# Designing a nanobody against WcaH

Target, the colanic acid biosynthesis protein WcaH from Bacillota: MIMDEKKFIANANIALQTPEQGLPTEIFDFVASVVPLVNVDLLIENEKHQILLAWRDDGENLGWHIPGGVLRFKETFQERIQKTALREIGCQVEIDDTPLKISEIISPYQRRGHAISLLYRCWLPTRYEIDNTLREERTDGYLQWHDSIPELIEGQKCYQKLLEKLCI

Starting nanobody (VHH): QVQLVESGGGLVQAGGSLRLSCAASGFPFNRYSMYWYRQAPGKEREWVAAILYDGSRKEYADSVKGRFTISRDNAKNTVYLQMNSLKPEDTAVYYCYVNKNGKYWGQGTQVTVSA

Co-folded model of the target and the binder:
């Protein structure tokens, strides 16, 4: 890491100016290796007890997951949930007052190996319909309602049994 | 420019097997997930299987799970679909697909499964 010292310092200075907009990749990788990350996950259920999942294809993961995002510096949970909903689903959501579940995720063999994930119940606006027009089925970001829970990506297996119970 | 060329389709009796290949060029193949889709006459194109860039994760549609196996050889820039225990309802044109900042499809290969 000494080899790119000037680039690292330049990226750090940029991050200090707008930390709420996210971190440059090298800075994020450093932070994620030494600080527990806080994630928010959006549990969206409809009146038919179906749960909204998204297909992830991000170079490390391939499969279904609950939409979610990493909390940015000085953001509230509500702010990150809304930004995640807008980015991944295309709308604002109603958000429950408290998380349904708090999960401690520790992966001893990965540099990015420590996260605290907050699962929040959320609701879509009345009459909002999922829009996949820019996605092929089962490509990154593809959204689908599930009435039977598929196997989730590795990092979200902690939710597997909870979601299966909700679809009963 | 991205090119995907499927091969290995044909006519087979129910219960038989086929192995499809998709030769890829024009992009760094070993950095992208690869997908198989199929389209039967009069139906919409449907997803069949996907494989992560390094082959470590594979996903299948429920209708083919246990019968089809996706694999890849990154040294040959090729993705495969081994189709076993074929049924007449598997009859379709099979397409290879990649999303590399845009949608890229092969020309397709016909698979016909006779009773």
């Amino acid at each position: 890491m000494i080899m790119d010292e000037k680039k690292f310092i330049a990226n750090a200075n940029i991050a200090l100016q707008t930390p709420e907009q996210g971190l440059p990749t090298e800075i994020f990788d450093f932070v994620a290796s030494v600080v527990p990350l806080v994630n928010v996950d959006l549990l969206i259920e409809n009146e038919k007890h179906q749960i909204l999942l998204a297909w992830r294809d991000d170079g490390e993961n391939l499969g279904w997951h609950i939409p979610g995002g990493v909390l940015r510096f000085k953001e509230t949970f509500q702010e990150r949930i809304q930004k995640t909903a807008l980015r991944e689903i295309g709308c604002q959501v109603e958000i429950d007052d408290t998380p349904l579940k708090i999960s401690e995720i520790i992966s001893p063999y990965q540099r990015r190996g420590h996260a605290i994930s907050l699962l929040y119940r959320c609701w879509l606006p009345t009459r909002y319909e999922i829009d996949n027009t820019l996605r092929e089925e089962r490509t990154d970001g593809y959204l689908q309602w599930h009435d039977s829970i598929p196997e989730l990506i590795e990092g979200q297996k902690c939710y597997q049994k909870l979601l299966e119970k909700l679809c009963i | 420019q991205v090119q995907l060329v499927e091969s290995g389709g044909g006519l087979v009796q129910a219960g038989g097997s086929l192995r499809l290949s998709c030769a890829a060029s024009g992009f760094p193949f070993n950095r992208y997930s690869m997908y198989w889709y199929r389209q039967a006459p009069g139906k919409e194109r449907e997803w069949v299987a996907a494989i992560l860039y390094d082959g470590s994760r594979k996903e299948y549609a429920d209708s083919v799970k246990g019968r089809f196996t996706i694999s890849r050889d990154n040294a040959k820039n090729t993705v495969y679909l081994q189709m076993n225990s074929l049924k007449p309802e598997d009859t379709a044109v099979y397409y290879c697909y990649v999303n590399k900042n845009g949608k890229y499809w092969g020309q397709g290969t016909q698979v016909t499964v006779s009773a």

The target site comprises strand residues W55, D57 and L62, and loop residues G59 to N61 and L134 to D140. The binder meets it with all three complementarity-determining regions (CDRs) and part of its framework. Numbering is sequential along each chain and follows no antibody scheme.

Every complex here is modeled, and every binding outcome is a prediction from those models. Each candidate makes swaps in the binder and is compared with the running best from which it is built, initially the starting design.

## Candidate 1

With S33->P, Y53->R and E59->P, predicted affinity is far lower. In the starting design, CDR1's S33 hydrogen-bonds to target D57, while CDR2's Y53 rests against target G59 and its E59 against target W55 and L62. The candidate cannot be placed reliably, so its contacts are unknown. Proline lacks serine's hydroxyl and restricts the backbone, either of which could contribute.

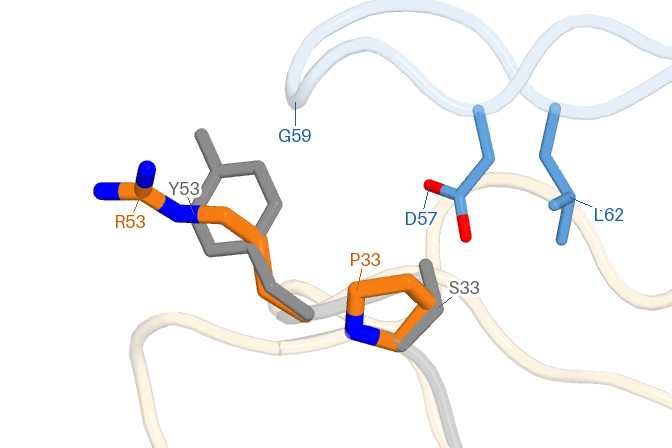
S33->P and Y53->R are overlaid on the earlier pose near target D57, G59 and L62, with old side chains gray, new ones orange and target residues blue. Each close-up shows one of several predicted models, with close polar atoms joined by dashes; the text goes by what most predictions agree on, which may be fewer bonds.

## Candidate 2

S33->R, L52->F and R57->W give much lower predicted affinity. In CDR2, the original L52 lies against target E60 and L62, and R57 also meets that L62. No dependable binding geometry emerges. All three replacements are larger, so crowding may outweigh any attraction between arginine and target D57.

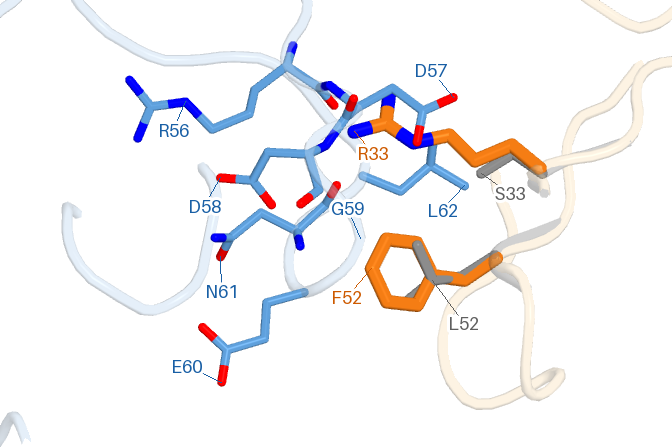
S33->R and L52->F are superimposed on the earlier pose beside target R56 to L62.

## Candidate 3

Pairing Y53->L with R57->Y lowers predicted affinity sharply. The original CDR2 residues touch target G59 and L62, respectively, but where their replacements sit is uncertain. Both can make hydrophobic contacts, which suggests that hydrophobicity alone does not ensure a fit here.

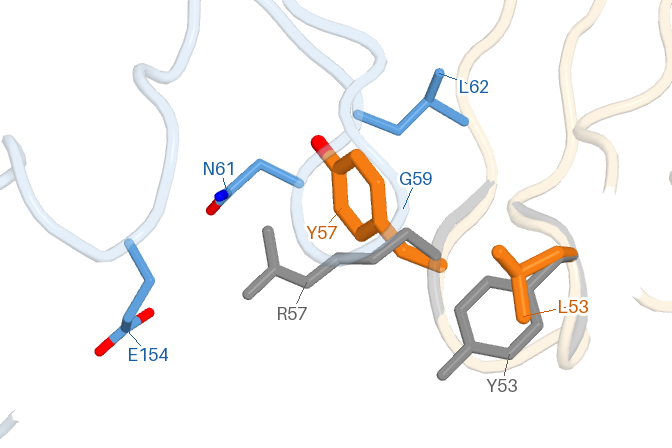
R57->Y and Y53->L appear on the earlier pose with target G59, N61, L62 and E154.

## Candidate 4

After S33->H and L52->H, predicted affinity is far lower. Imidazole rings replace both the small hydrogen-bond donor to target D57 and the aliphatic contact with target E60 and L62. They may be too bulky at binder position 33 or too polar at 52, though the modeled complex is too uncertain to tell.

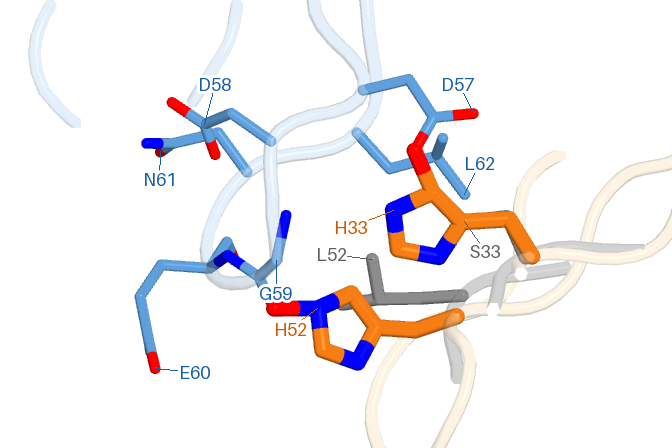
L52->H and S33->H are shown with target D57 to L62.

## Candidate 5

The swaps R57->Q and Y97->F leave predicted affinity much lower. The first removes a positive charge beside target L62, in an acidic neighborhood. The second takes the hydroxyl from a CDR3 ring lying against target E136 and T139. Either loss could matter, and there is no trustworthy pose to distinguish them.

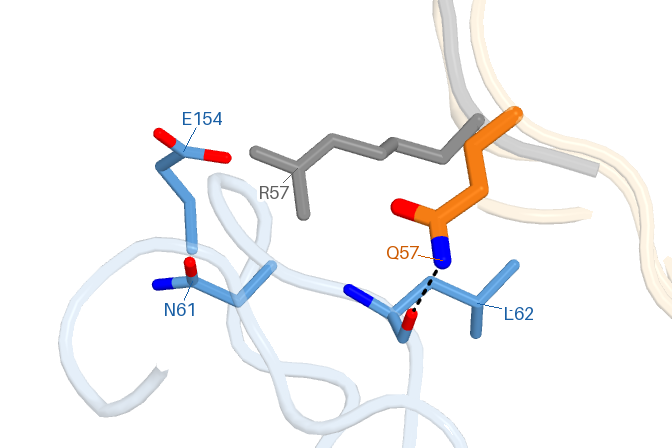
R57->Q is shown near target N61, L62 and E154.

## Candidate 6

With P28->T in CDR1 and N101->G in CDR3, predicted affinity is essentially unchanged. Neither position touches the target consistently before or after, which probably explains the tolerance. The starting design remains the running best.

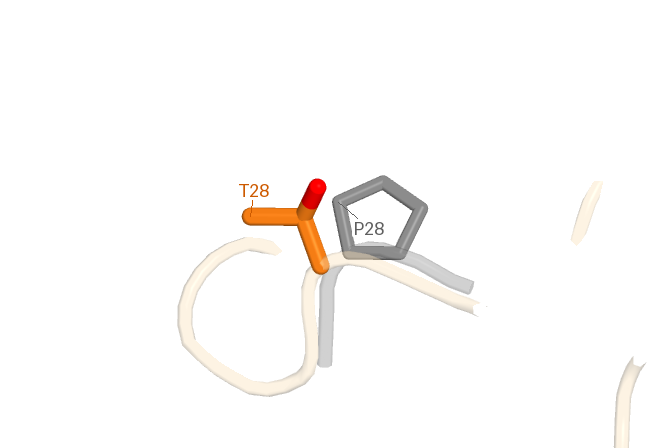
P28->T is shown with no target residue near enough to draw.

## Candidate 7

I51->G and N99->D yield higher predicted affinity. Position 51 in CDR2 only grazes target L62 with either residue, and position 99 in CDR3 makes no persistent contact. Binder Y35 even loses its hydrogen bond to the backbone of target R138, so the contacts do not explain the gain. Both swaps enter the running best.

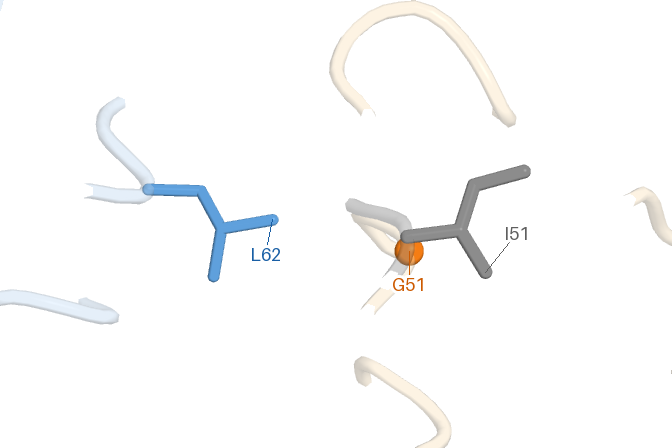
I51->G is shown beside target L62.

## Candidate 8

Combining S33->R, R57->K and K103->D makes predicted affinity far lower. In the running best, S33 bonds to target D57, R57 touches target L62, and CDR3's K103 forms a salt bridge with target E136. The new arrangement is unresolved, but aspartate would be expected to repel that glutamate, and arginine may again crowd binder position 33.

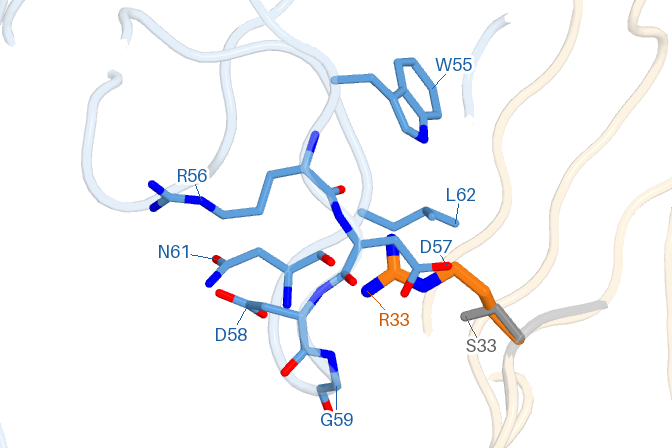
S33->R is laid onto the earlier pose among target W55 to G59, N61 and L62.

## Candidate 9

When the swaps are R57->K and K103->R, predicted affinity is higher. Binder K57 keeps the contact with target L62 and adds a hydrogen bond to the backbone of target E60. Binder R103 preserves the salt bridge to target E136, lies along L134 and R135, and hydrogen-bonds to the backbone of T133 and R135. Binder Y35 also regains its bond to target R138.

Both swaps retain positive charge while changing reach and donor geometry, which plausibly suits these acidic loops and their backbone carbonyls. Their shares of the gain cannot be separated, and both are carried forward.

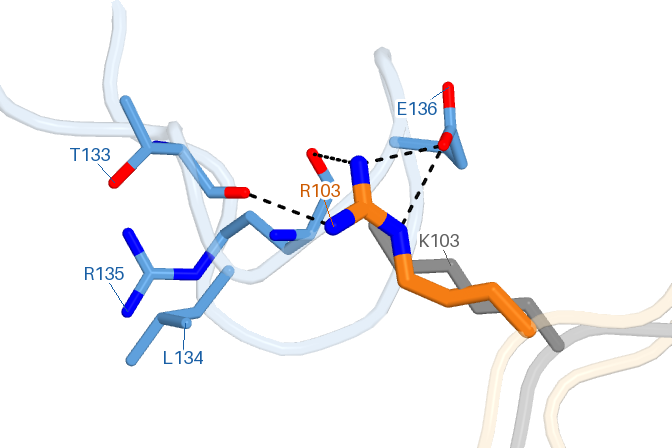
K103->R is shown with target T133, L134, R135 and E136.

## Candidate 10

S33->T and M34->T, both in CDR1, result in lower predicted affinity. Binder T33 keeps the hydrogen bond to target D57 and adds packing against it, while position 34 has no lasting target contact in either form. Binder R103 gains a bond to the backbone of target L134, and binder Y35 loses its bond to target R138.

That same loss accompanies a gain in candidate 7, so it is a weak explanation. M34 usually points into a nanobody's core, and replacing it may unsettle CDR1. The running best stands.

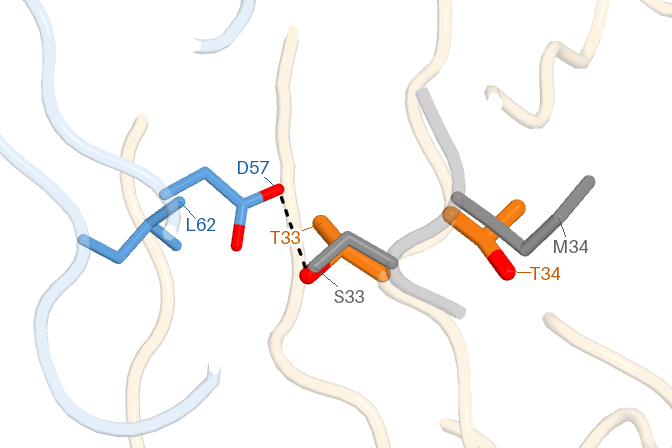
S33->T and M34->T are shown near target D57 and L62.

## Candidate 11

With S33->E, G51->S and E59->M, predicted affinity falls steeply. Glutamate replaces the donor to target D57 with a like charge, making repulsion a reasonable suspect. However, the other swaps alter a marginal contact with target L62 and the packing against target W55 and L62, and no reliable complex is available to assign blame.

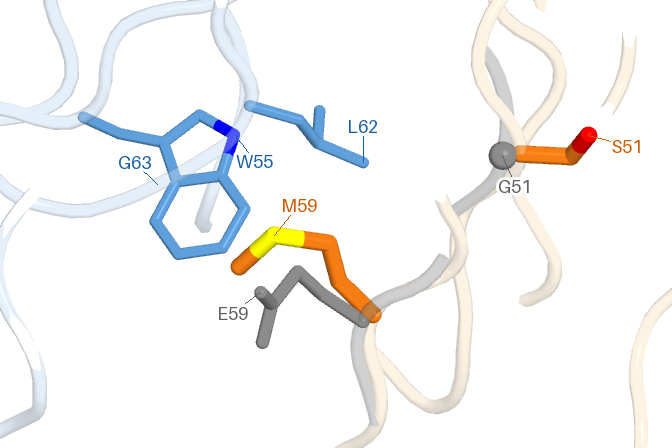
E59->M and G51->S are overlaid on the earlier pose with target W55, L62 and G63.

## Candidate 12

Together, F29->D, S33->T and G51->I give higher predicted affinity. Binder T33 again both bonds to and nestles against target D57, as its hydroxyl and extra methyl group allow. Position 29 in CDR1 still makes no regular target contact, and the restored I51 only brushes target L62. Binder L52 gains contact with target E60, while binder Y35 loses its bond to the target backbone at R138, and R103 its bonds at T133 and R135.

Since T33 also appears in candidate 10, its packing alone cannot account for the outcome, and the accompanying swaps probably matter. This candidate becomes the running best.

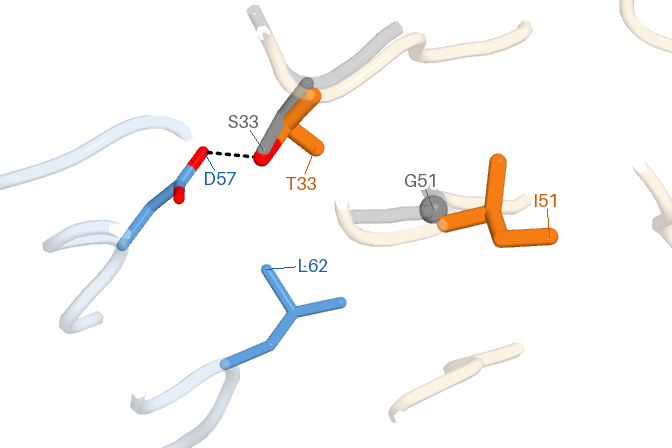
S33->T and G51->I are shown beside target D57 and L62.

## Candidate 13

Y35->F, K57->R and E59->M bring much lower predicted affinity. Phenylalanine lacks the hydroxyl through which CDR1's Y35 bonds to target D57. Binder position 57 reverts to a residue that earlier makes no bond to target E60, and methionine changes the surface offered to target W55 and L62. Lost hydrogen bonding is a plausible cause, although the candidate's placement is uncertain.

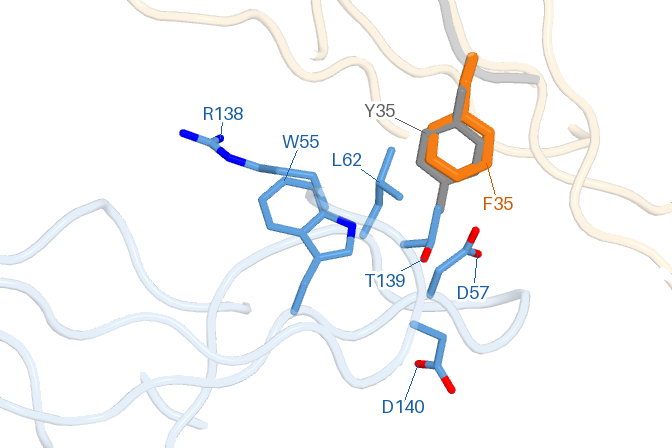
Y35->F appears on the earlier pose with target W55, D57, L62 and R138 to D140.

## Candidate 14

Following T33->Y and Y97->R, predicted affinity is far lower. A large ring replaces the compact partner of target D57, and a flexible cation replaces the ring against target E136 and T139. Modeling yields no convincing pose, but the result fits the idea that binder position 33 has little spare room.

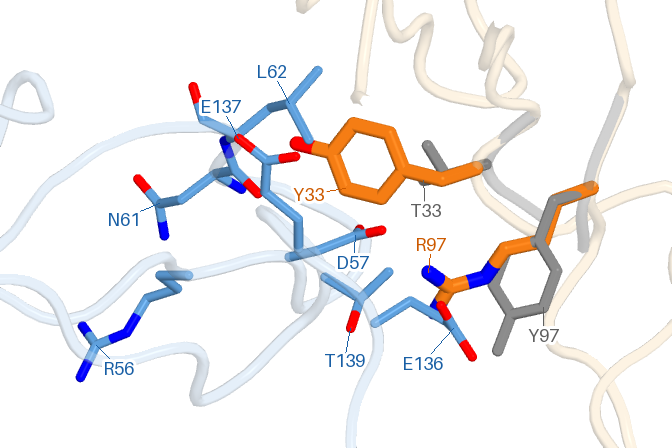
Y97->R and T33->Y are set on the earlier pose near target residues including D57, L62, E136 and T139.

## Candidate 15

The CDR2 swaps L52->A and K58->T make predicted affinity much lower. Binder L52 spans target G59, E60 and L62, whereas alanine scarcely reaches L62, and position 58 loses its faint contact with that residue. Binder A50 also parts from target L62, and framework R45 loses its salt bridge to target E136.

New contacts from binder T33 to target L62 and binder Y35 to the backbone of target R138 do not compensate. The missing leucine bulk is the likeliest cause, though it is not tested alone.

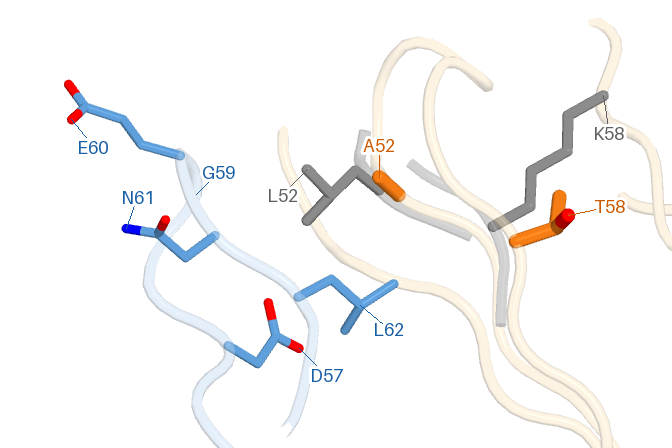
L52->A and K58->T are shown with target D57 and G59 to L62.

## The resulting design

Candidate 12 is the overall best, with a confidently modeled interface and far higher predicted affinity than the start. It carries F29->D, S33->T, R57->K, N99->D and K103->R, with position 51 back at isoleucine.

Final sequence: QVQLVESGGGLVQAGGSLRLSCAASGFPDNRYTMYWYRQAPGKEREWVAAILYDGSKKEYADSVKGRFTISRDNAKNTVYLQMNSLKPEDTAVYYCYVDKNGRYWGQGTQVTVSA

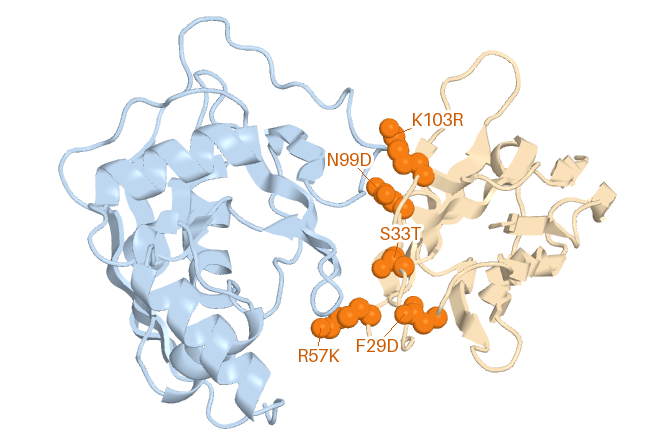
The final complex shows the target in pale blue, the binder in pale orange and side chains that differ from the start as orange spheres.

## What this target wants from a binder

The predictions favor hydroxyl donors facing target D57: a small serine or threonine at binder position 33, and tyrosine at 35. Around target L62 they favor binder A50, L52, K57 and E59, with leucine covering the neighboring loop and lysine reaching its backbone.

At target E136, the favored design supplies positive charge from R45 and R103 and aromatic packing from Y37, Y97 and W105. Framework W47 links the two parts of the site by touching target W55, E137 and R138.

The predictions disfavor designs with a bulky, charged or proline residue at binder position 33, a much smaller or aromatic residue at 52, replacements for Y35, Y53, E59 or Y97, or an acid at 103. Because every candidate combines swaps, each of these single-position preferences remains an inference.